# Nanobody variants against a Nitrososphaerota UPF0033 domain-containing protein

Target sequence: MSEPEKTLDVRGLYCPSPAMQTVVELSKMQVGQTLLVLADDPAAEDDISDLCRTRGHELVELKKNGTDLEFTIKKIK

Starting nanobody: EVQLVESGGGVVQPGGSLRLSCAASGFTISNYTMYWYRQAAGIERELIASIAPDDYPVYVDSVKGRFTISRDNSENTMYLQMNSLRAEDTGLYYCAKYETIEDEEEHRVRFGHLVWGQGTLVTVSS

Modelled complex:
């Protein structure tokens, strides 16, 4: 598994902050780079998955362990 | 030093309008997600609106359609336009941002505590 370009740690933050910060970090990245997002707000699962779909980024993987969420996102455009 | 100064609060009748301002110093407002919170007496501060660097706004349901968050990057200032005000909107209004902690060696961004302004009082009198 290739190492992500950046890790965004938004654990402890609540809706809508995890998704908003994810958009911010992706905007700073180059197409093809991957972002690892760590979150623990249950709402972040849908929020971040939805932003990947609507913003056109690839959600490569979502790992869940209890309330802990780990998103691997590839910037497409 | 990071500072946030709210202004524009006052007394209005129900149905009225107010525009709040949040003047920022010590950082460039366009680089960060900014937040509006409010606090009624005896209640914890609650998030009501937020705006990302690309001007993407998010609102809680209780203010959608009535409040508009915006900013003027040339003035380093964020705004909250409040319309159709109700008695339950009475409270102390704060702007805020998270302390952002970047670890360049680990290529990691995380967030500390919210940094707050002093608040501006909004009173909606019946």
């Amino acid at each position: 598994m290739s190492e992500p370009e950046k890790t965004l740690d938004v654990r402890g933050l609540y809706c809508p902050s995890p998704a908003m910060q994810t958009v911010v970090e992706l905007s700073k990245m180059q197409v093809g780079q991957t972002l690892l997002v760590l979150a623990d707000d249950p709402a972040a699962e849908d929020d971040i998955s939805d932003l990947c779909r609507t913003r056109g980024h690839e959600l490569v993987e979502l790992k869940k362990n209890g309330t802990d969420l780990e998103f691997t996102i590839k910037k497409i455009k | 030093e990071v500072q946030l100064v709210e202004s524009g609060g006052g007394v209005v009748q129900p149905g009225g309008s107010l525009r709040l301002s949040c003047a920022a110093s010590g950082f460039t407002i366009s680089n960060y997600t900014m937040y509006w919170y409010r606090q009624a007496a005896g209640i914890e501060r609650e998030l009501i609106a937020s705006i990302a660097p690309d001007d993407y706004p998010v609102y809680v349901d209780s203010v959608k359609g009535r409040f508009t968050i915006s900013r003027d990057n040339s003035e380093n200032t964020m705004y909250l336009q409040m319309n159709s005000l109700r008695a339950e909107d009475t409270g102390l209004y704060y702007c805020a941002k998270y302390e952002t902690i970047e670890d360049e060696e680990e290529h990691r961004v995380r967030f500390g505590h919210l940094v707050w302004g002093q608040g501006t009082l909004v009173t909606v009198s019946s």

All structures and changes in binding described here are computed predictions rather than measurements.

## Trial 1: A52W

Ala52 in the binder's CDR2 only grazes the target's helical Met20. With tryptophan there, predicted affinity decreases. The variant cannot be placed reliably, but the indole may be too bulky so near the helix.

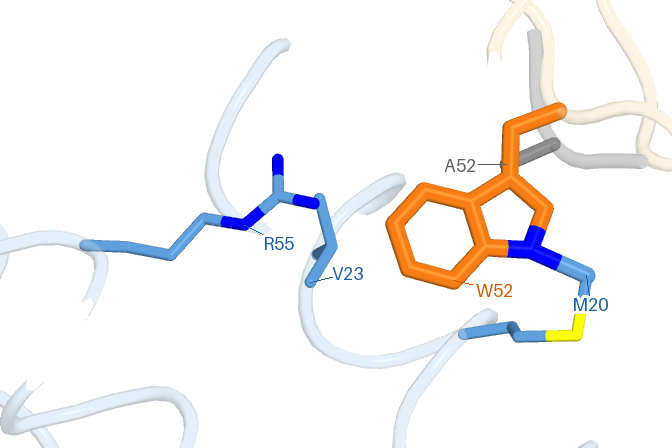
A52W near target Met20, Val23 and Arg55, with the old side chain gray, the new one orange and target residues blue. The close-ups each come from a single predicted structure, whose polar contacts are dashed; the discussion ignores those that don't recur across predictions.

## Trial 2: Y35F + S50N

Tyr35 in CDR1 hydrogen-bonds to target Ser17 and Gln21, while Ser50 in CDR2 rests against target Met20. Predicted affinity decreases sharply, and the binding mode is uncertain. Phenylalanine lacks tyrosine's hydrogen-bonding hydroxyl, a plausible cause, though neither mutation is tested alone.

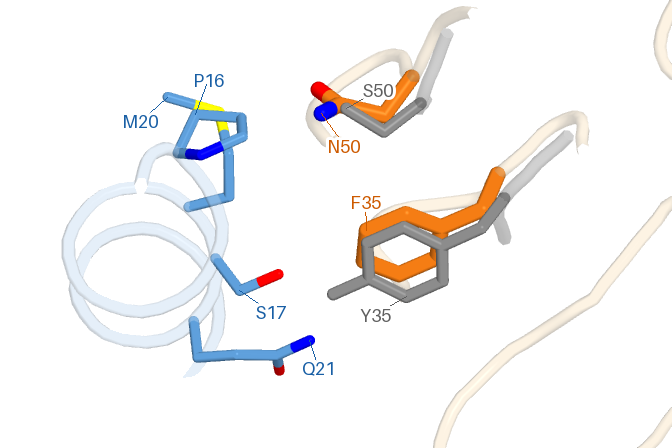
Y35F + S50N with target Pro16, Ser17, Met20 and Gln21.

## Trial 3: S50R + A52F

Binder Ser50 and Ala52, both beside target Met20, receive much larger side chains. The result is a large decrease in predicted affinity. No dependable complex emerges; crowding by either mutation could be responsible.

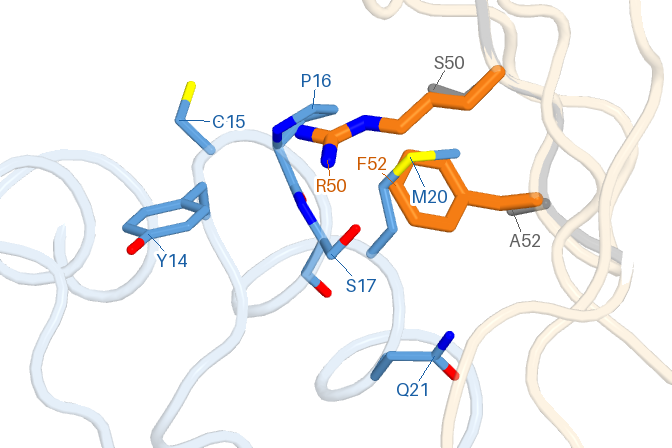
S50R + A52F overlaid on the parent's pose, near target Pro16, Ser17, Met20 and Gln21.

## Trial 4: P53S + D54P + R108K

In CDR2, Pro53 contacts target Val24 and Asp54 forms a salt bridge with target Arg55. In CDR3, Arg108 lies against target Thr7 and pairs with Asp9, near the target's like-charged Arg11. Predicted affinity increases, and this variant becomes the parent.

Ser53 and Pro54 only brush the target, while Lys108 keeps the salt bridge. Binder Ala52 and Tyr56 now pack against target Met20, and binder Thr33 hydrogen-bonds to target Gln21. Binder Ser50 and Val109 lose contact with target Met20 and Glu25, respectively. CDR2 may sit better on the helix, but this trial cannot credit any single mutation.

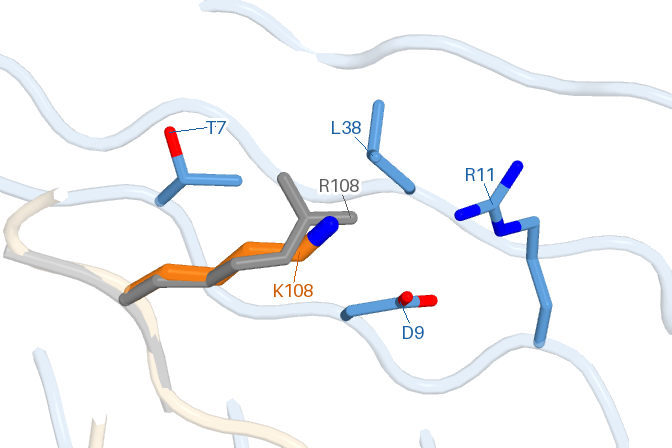
R108K with target Thr7, Asp9, Arg11 and Leu38.

## Trial 5: V58D + Y98L + R110E

Val58 in CDR2 touches target Pro16 and Met20; Tyr98 and Arg110 in CDR3 touch target Leu13 and Asp9, respectively. Predicted affinity decreases steeply, leaving no trustworthy structure. Carboxylates against a nonpolar patch and beside an aspartate are both likely liabilities.

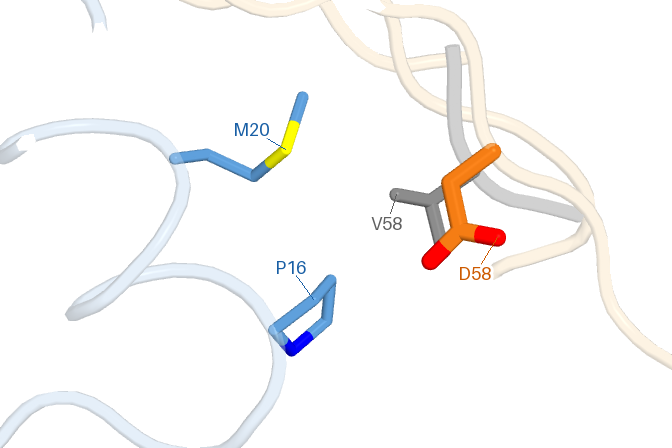
V58D superimposed on the parent's pose, with target Pro16 and Met20.

## Trial 6: K108R

Binder Lys108, which contacts target Thr7 and pairs with Asp9, returns to arginine. A large decrease in predicted affinity follows, and the placement is unreliable. The contacts do not explain this, since arginine makes the same salt bridge in the starting design.

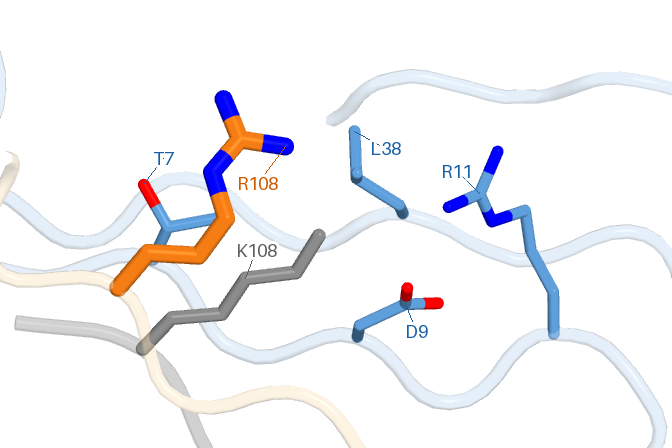
K108R with target Thr7, Asp9, Arg11 and Leu38.

## Trial 7: H107N

His107 in CDR3 hydrogen-bonds to Thr7 on a target strand, backbone to backbone. Asparagine greatly decreases predicted affinity and leaves the complex poorly defined. It could make the same backbone bond, so histidine may have another role, perhaps shaping the loop.

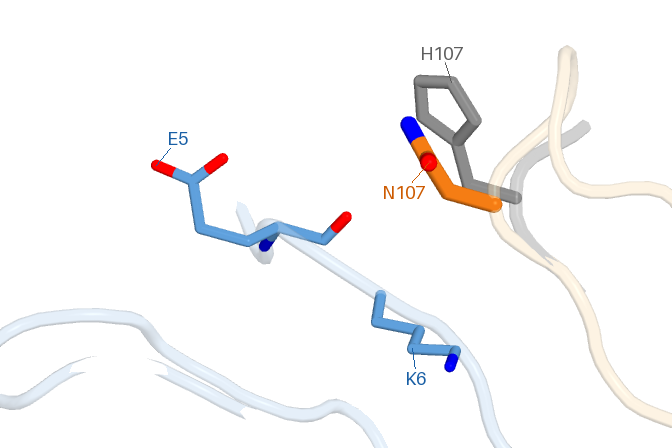
H107N beside target Glu5 and Lys6.

## Trial 8: R110L

Binder Arg110 lies against target Asp9. With leucine, predicted affinity decreases markedly. The geometry is uncertain, but a nonpolar side chain probably suits this acidic neighbor less than a positive one does.

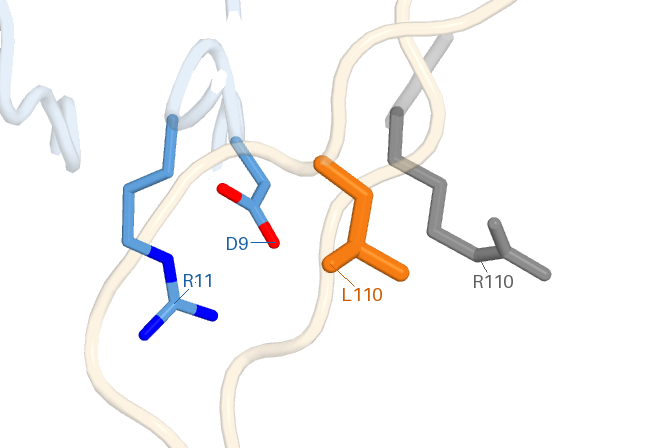
R110L overlaid on the parent's pose, with target Asp9 and Arg11.

## Trial 9: P54D + K108R

Binder Pro54 skims target Arg55, and binder Lys108 pairs with target Asp9; both revert to their starting residues. Predicted affinity increases, making this the new parent.

Arg108 keeps the salt bridge. Asp54 makes no lasting target contact, but its neighbor Asp55 now pairs with target Arg55, and binder Ser50 regains target Met20. Because K108R alone is unfavorable, the gain points to P54D, which may free the CDR2 backbone. This parent differs from the start only by P53S, so serine is favored there too.

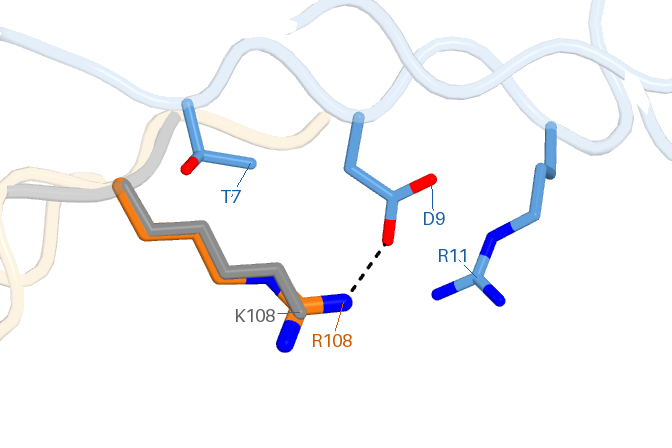
K108R with target Thr7, Asp9 and Arg11.

## Trial 10: V109E

Val109 in CDR3 forms backbone hydrogen bonds with target Thr7 and Asp9 and packs against Leu8 between them. Predicted affinity decreases strongly, with no reliable arrangement of the chains. A charge against leucine may unsettle this strand pairing.

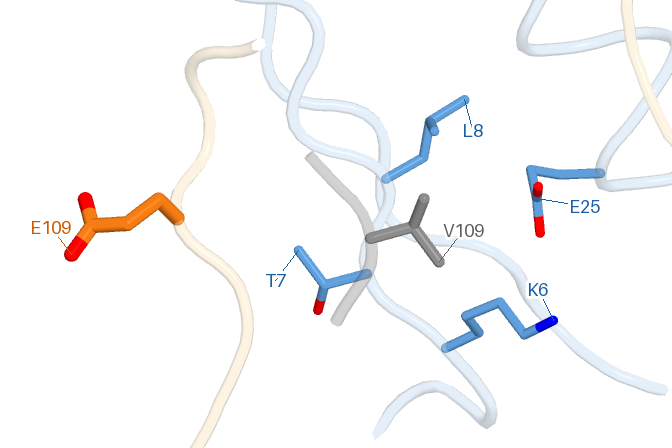
V109E laid onto the parent's pose, with target Lys6, Thr7, Leu8 and Glu25.

## Trial 11: T33A

Thr33 in CDR1 touches target Met20 and hydrogen-bonds to target Gln21. Alanine increases predicted affinity and is carried forward. Ala33 only grazes target Met20, Gln21 and Val24, while binder Val109 gains contact with target Lys6. The smaller side chain may ease the fit against the helix enough to outweigh the lost hydrogen bond.

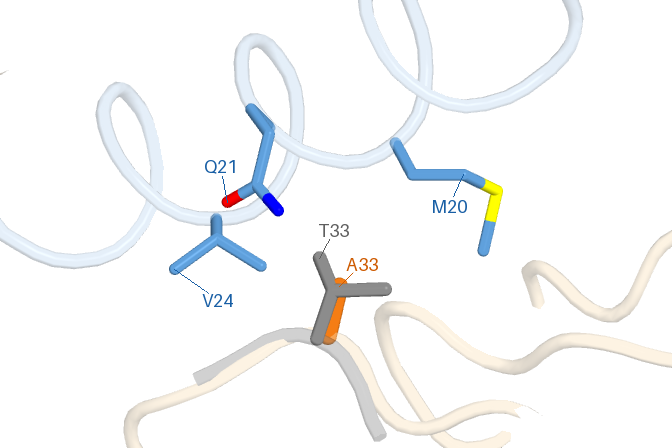
T33A with target Met20, Gln21 and Val24.

## Trial 12: H107W + F111Q

Binder His107 pairs with the backbone of target Thr7, and Phe111 in CDR3 nestles among target Leu8, Val10, Leu13 and Gln21. Predicted affinity decreases substantially, and no clear binding mode remains. Glutamine probably fills that largely hydrophobic site poorly, though losing histidine may also contribute.

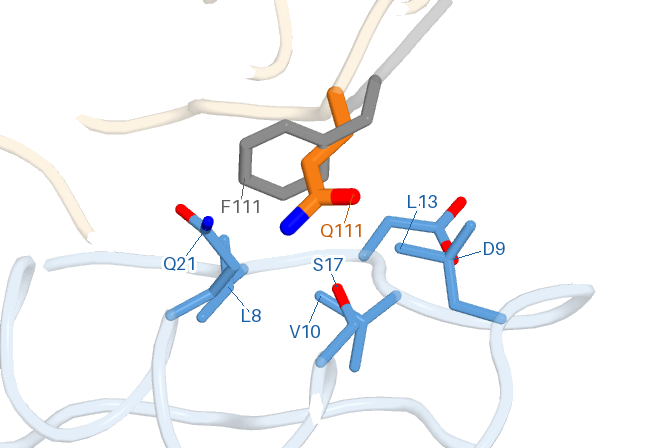
F111Q among target Leu8, Val10, Leu13 and Gln21.

## Trial 13: N31R

Asn31 in CDR1 makes a backbone hydrogen bond to target Lys28. Predicted affinity is essentially unchanged, so the parent stays. Arg31 keeps the bond and packs against the lysine, while binder Val109 picks up target Glu25. Repulsion between the neighboring positive charges may cancel the added packing.

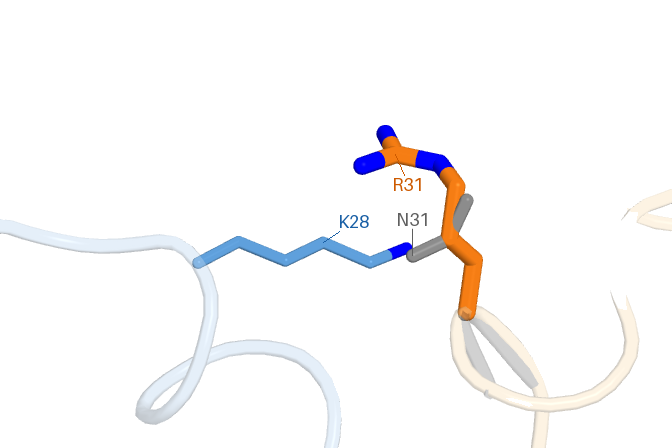
N31R beside target Lys28.

## Trial 14: A52W + Y98M

Binder Ala52 now sits against target Met20 and Val23, and binder Tyr98 against target Leu13. Together the mutations greatly decrease predicted affinity.

Both new residues keep those partners, and Trp52 also reaches target Arg55. However, binder Asp55 loses its salt bridge to that arginine, and binder Tyr56 and Val58 lose target Val23 and Met20, respectively. Tryptophan seems to displace its neighbors, consistent with trial 1, although Y98M may share the cost.

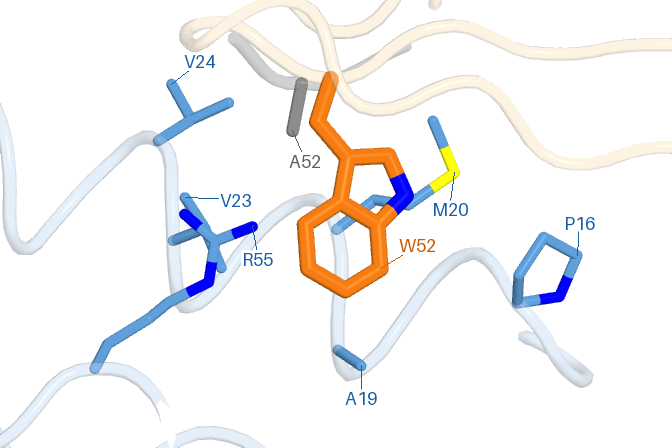
A52W with target Pro16, Met20, Val23 and Arg55.

## Trial 15: A33L + V109R

Binder Ala33 lightly touches the target helix; binder Val109 pairs with the target strand and contacts its Lys6 and Leu8. Predicted affinity decreases sharply. Without a credible structure, crowding by leucine and repulsion between arginine and Lys6 both remain possible.

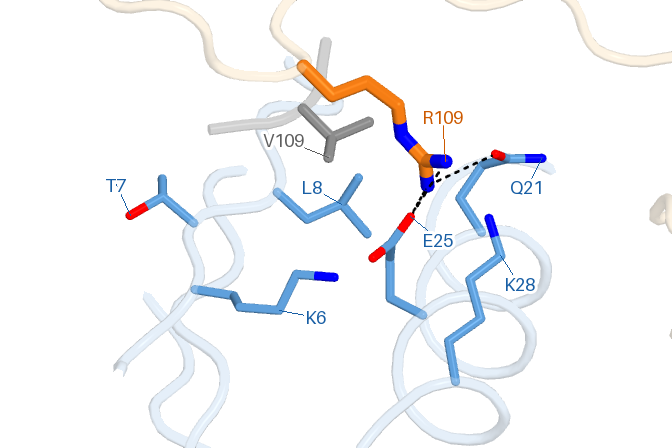
V109R overlaid on the parent's pose, near target Lys6, Leu8, Glu25 and Lys28.

## Trial 16: A52L + H107N + F111Y

Binder Ala52 contacts target Met20 and Val23, binder His107 bonds to target Thr7, and binder Phe111 occupies the patch around target Val10. The decrease in predicted affinity is large, and the pose is doubtful. H107N is costly alone in trial 7, so the effects of leucine's bulk and tyrosine's hydroxyl remain unresolved.

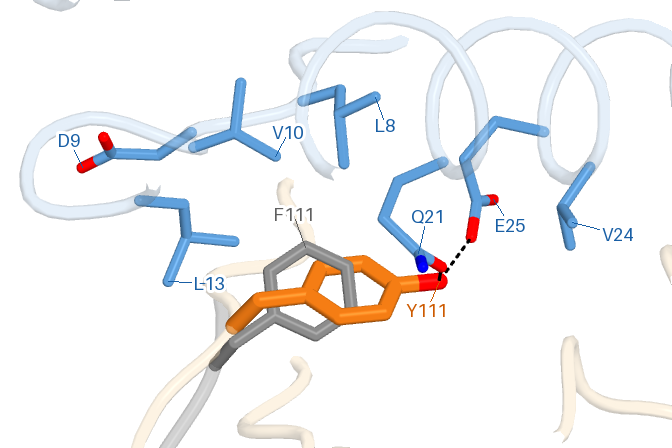
F111Y among target Leu8, Val10, Leu13 and Gln21.

## Final design: T33A + P53S

The best design is the trial 11 variant, with a confidently modelled interface and a large increase in predicted affinity over the start.

Final sequence: EVQLVESGGGVVQPGGSLRLSCAASGFTISNYAMYWYRQAAGIERELIASIASDDYPVYVDSVKGRFTISRDNSENTMYLQMNSLRAEDTGLYYCAKYETIEDEEEHRVRFGHLVWGQGTLVTVSS

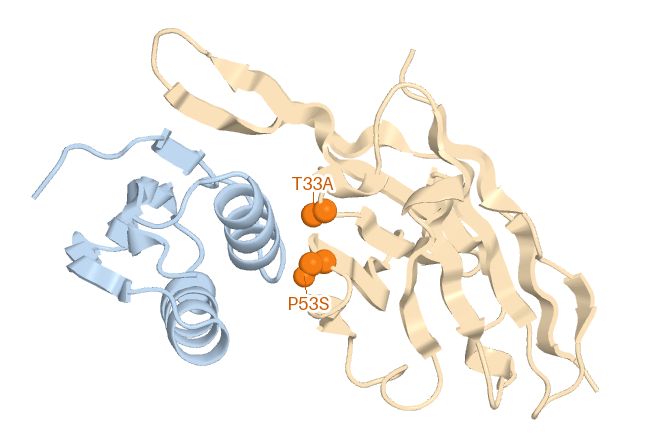
The final complex, with the target pale blue, the binder pale orange and the T33A + P53S side chains as orange spheres.

## What this target wants from a binder

The predictions favor a CDR3 that pairs with the target strand at Thr7 and Asp9 through the backbones of binder His107 and Val109. Single mutations support histidine at 107, nonpolar valine at 109 and positive arginine at 110. Binder position 108 pairs with target Asp9 as either lysine or arginine, though arginine fares badly with Pro54 in CDR2.

Aromatic Phe111 and Tyr98 on the binder cover the hydrophobic patch around target Leu13. Binder Tyr35 hydrogen-bonds to target Ser17 and Gln21, and the binder's nonpolar Leu47 and Val58 cover target Pro16. Evidence here is less direct: Leu47 is untested, and the others change only in combinations.

Facing the target helix around Met20, the predictions favor small binder residues (Ala33, Ser50, Ala52 and Ser53), with aspartate rather than proline at 54. These appear to let binder Tyr56 lie against the helix and binder Asp55 reach target Arg55. The predictions disfavor bulk at 52, charge at 109 and probably 58, and the tested replacements of His107 and Arg110.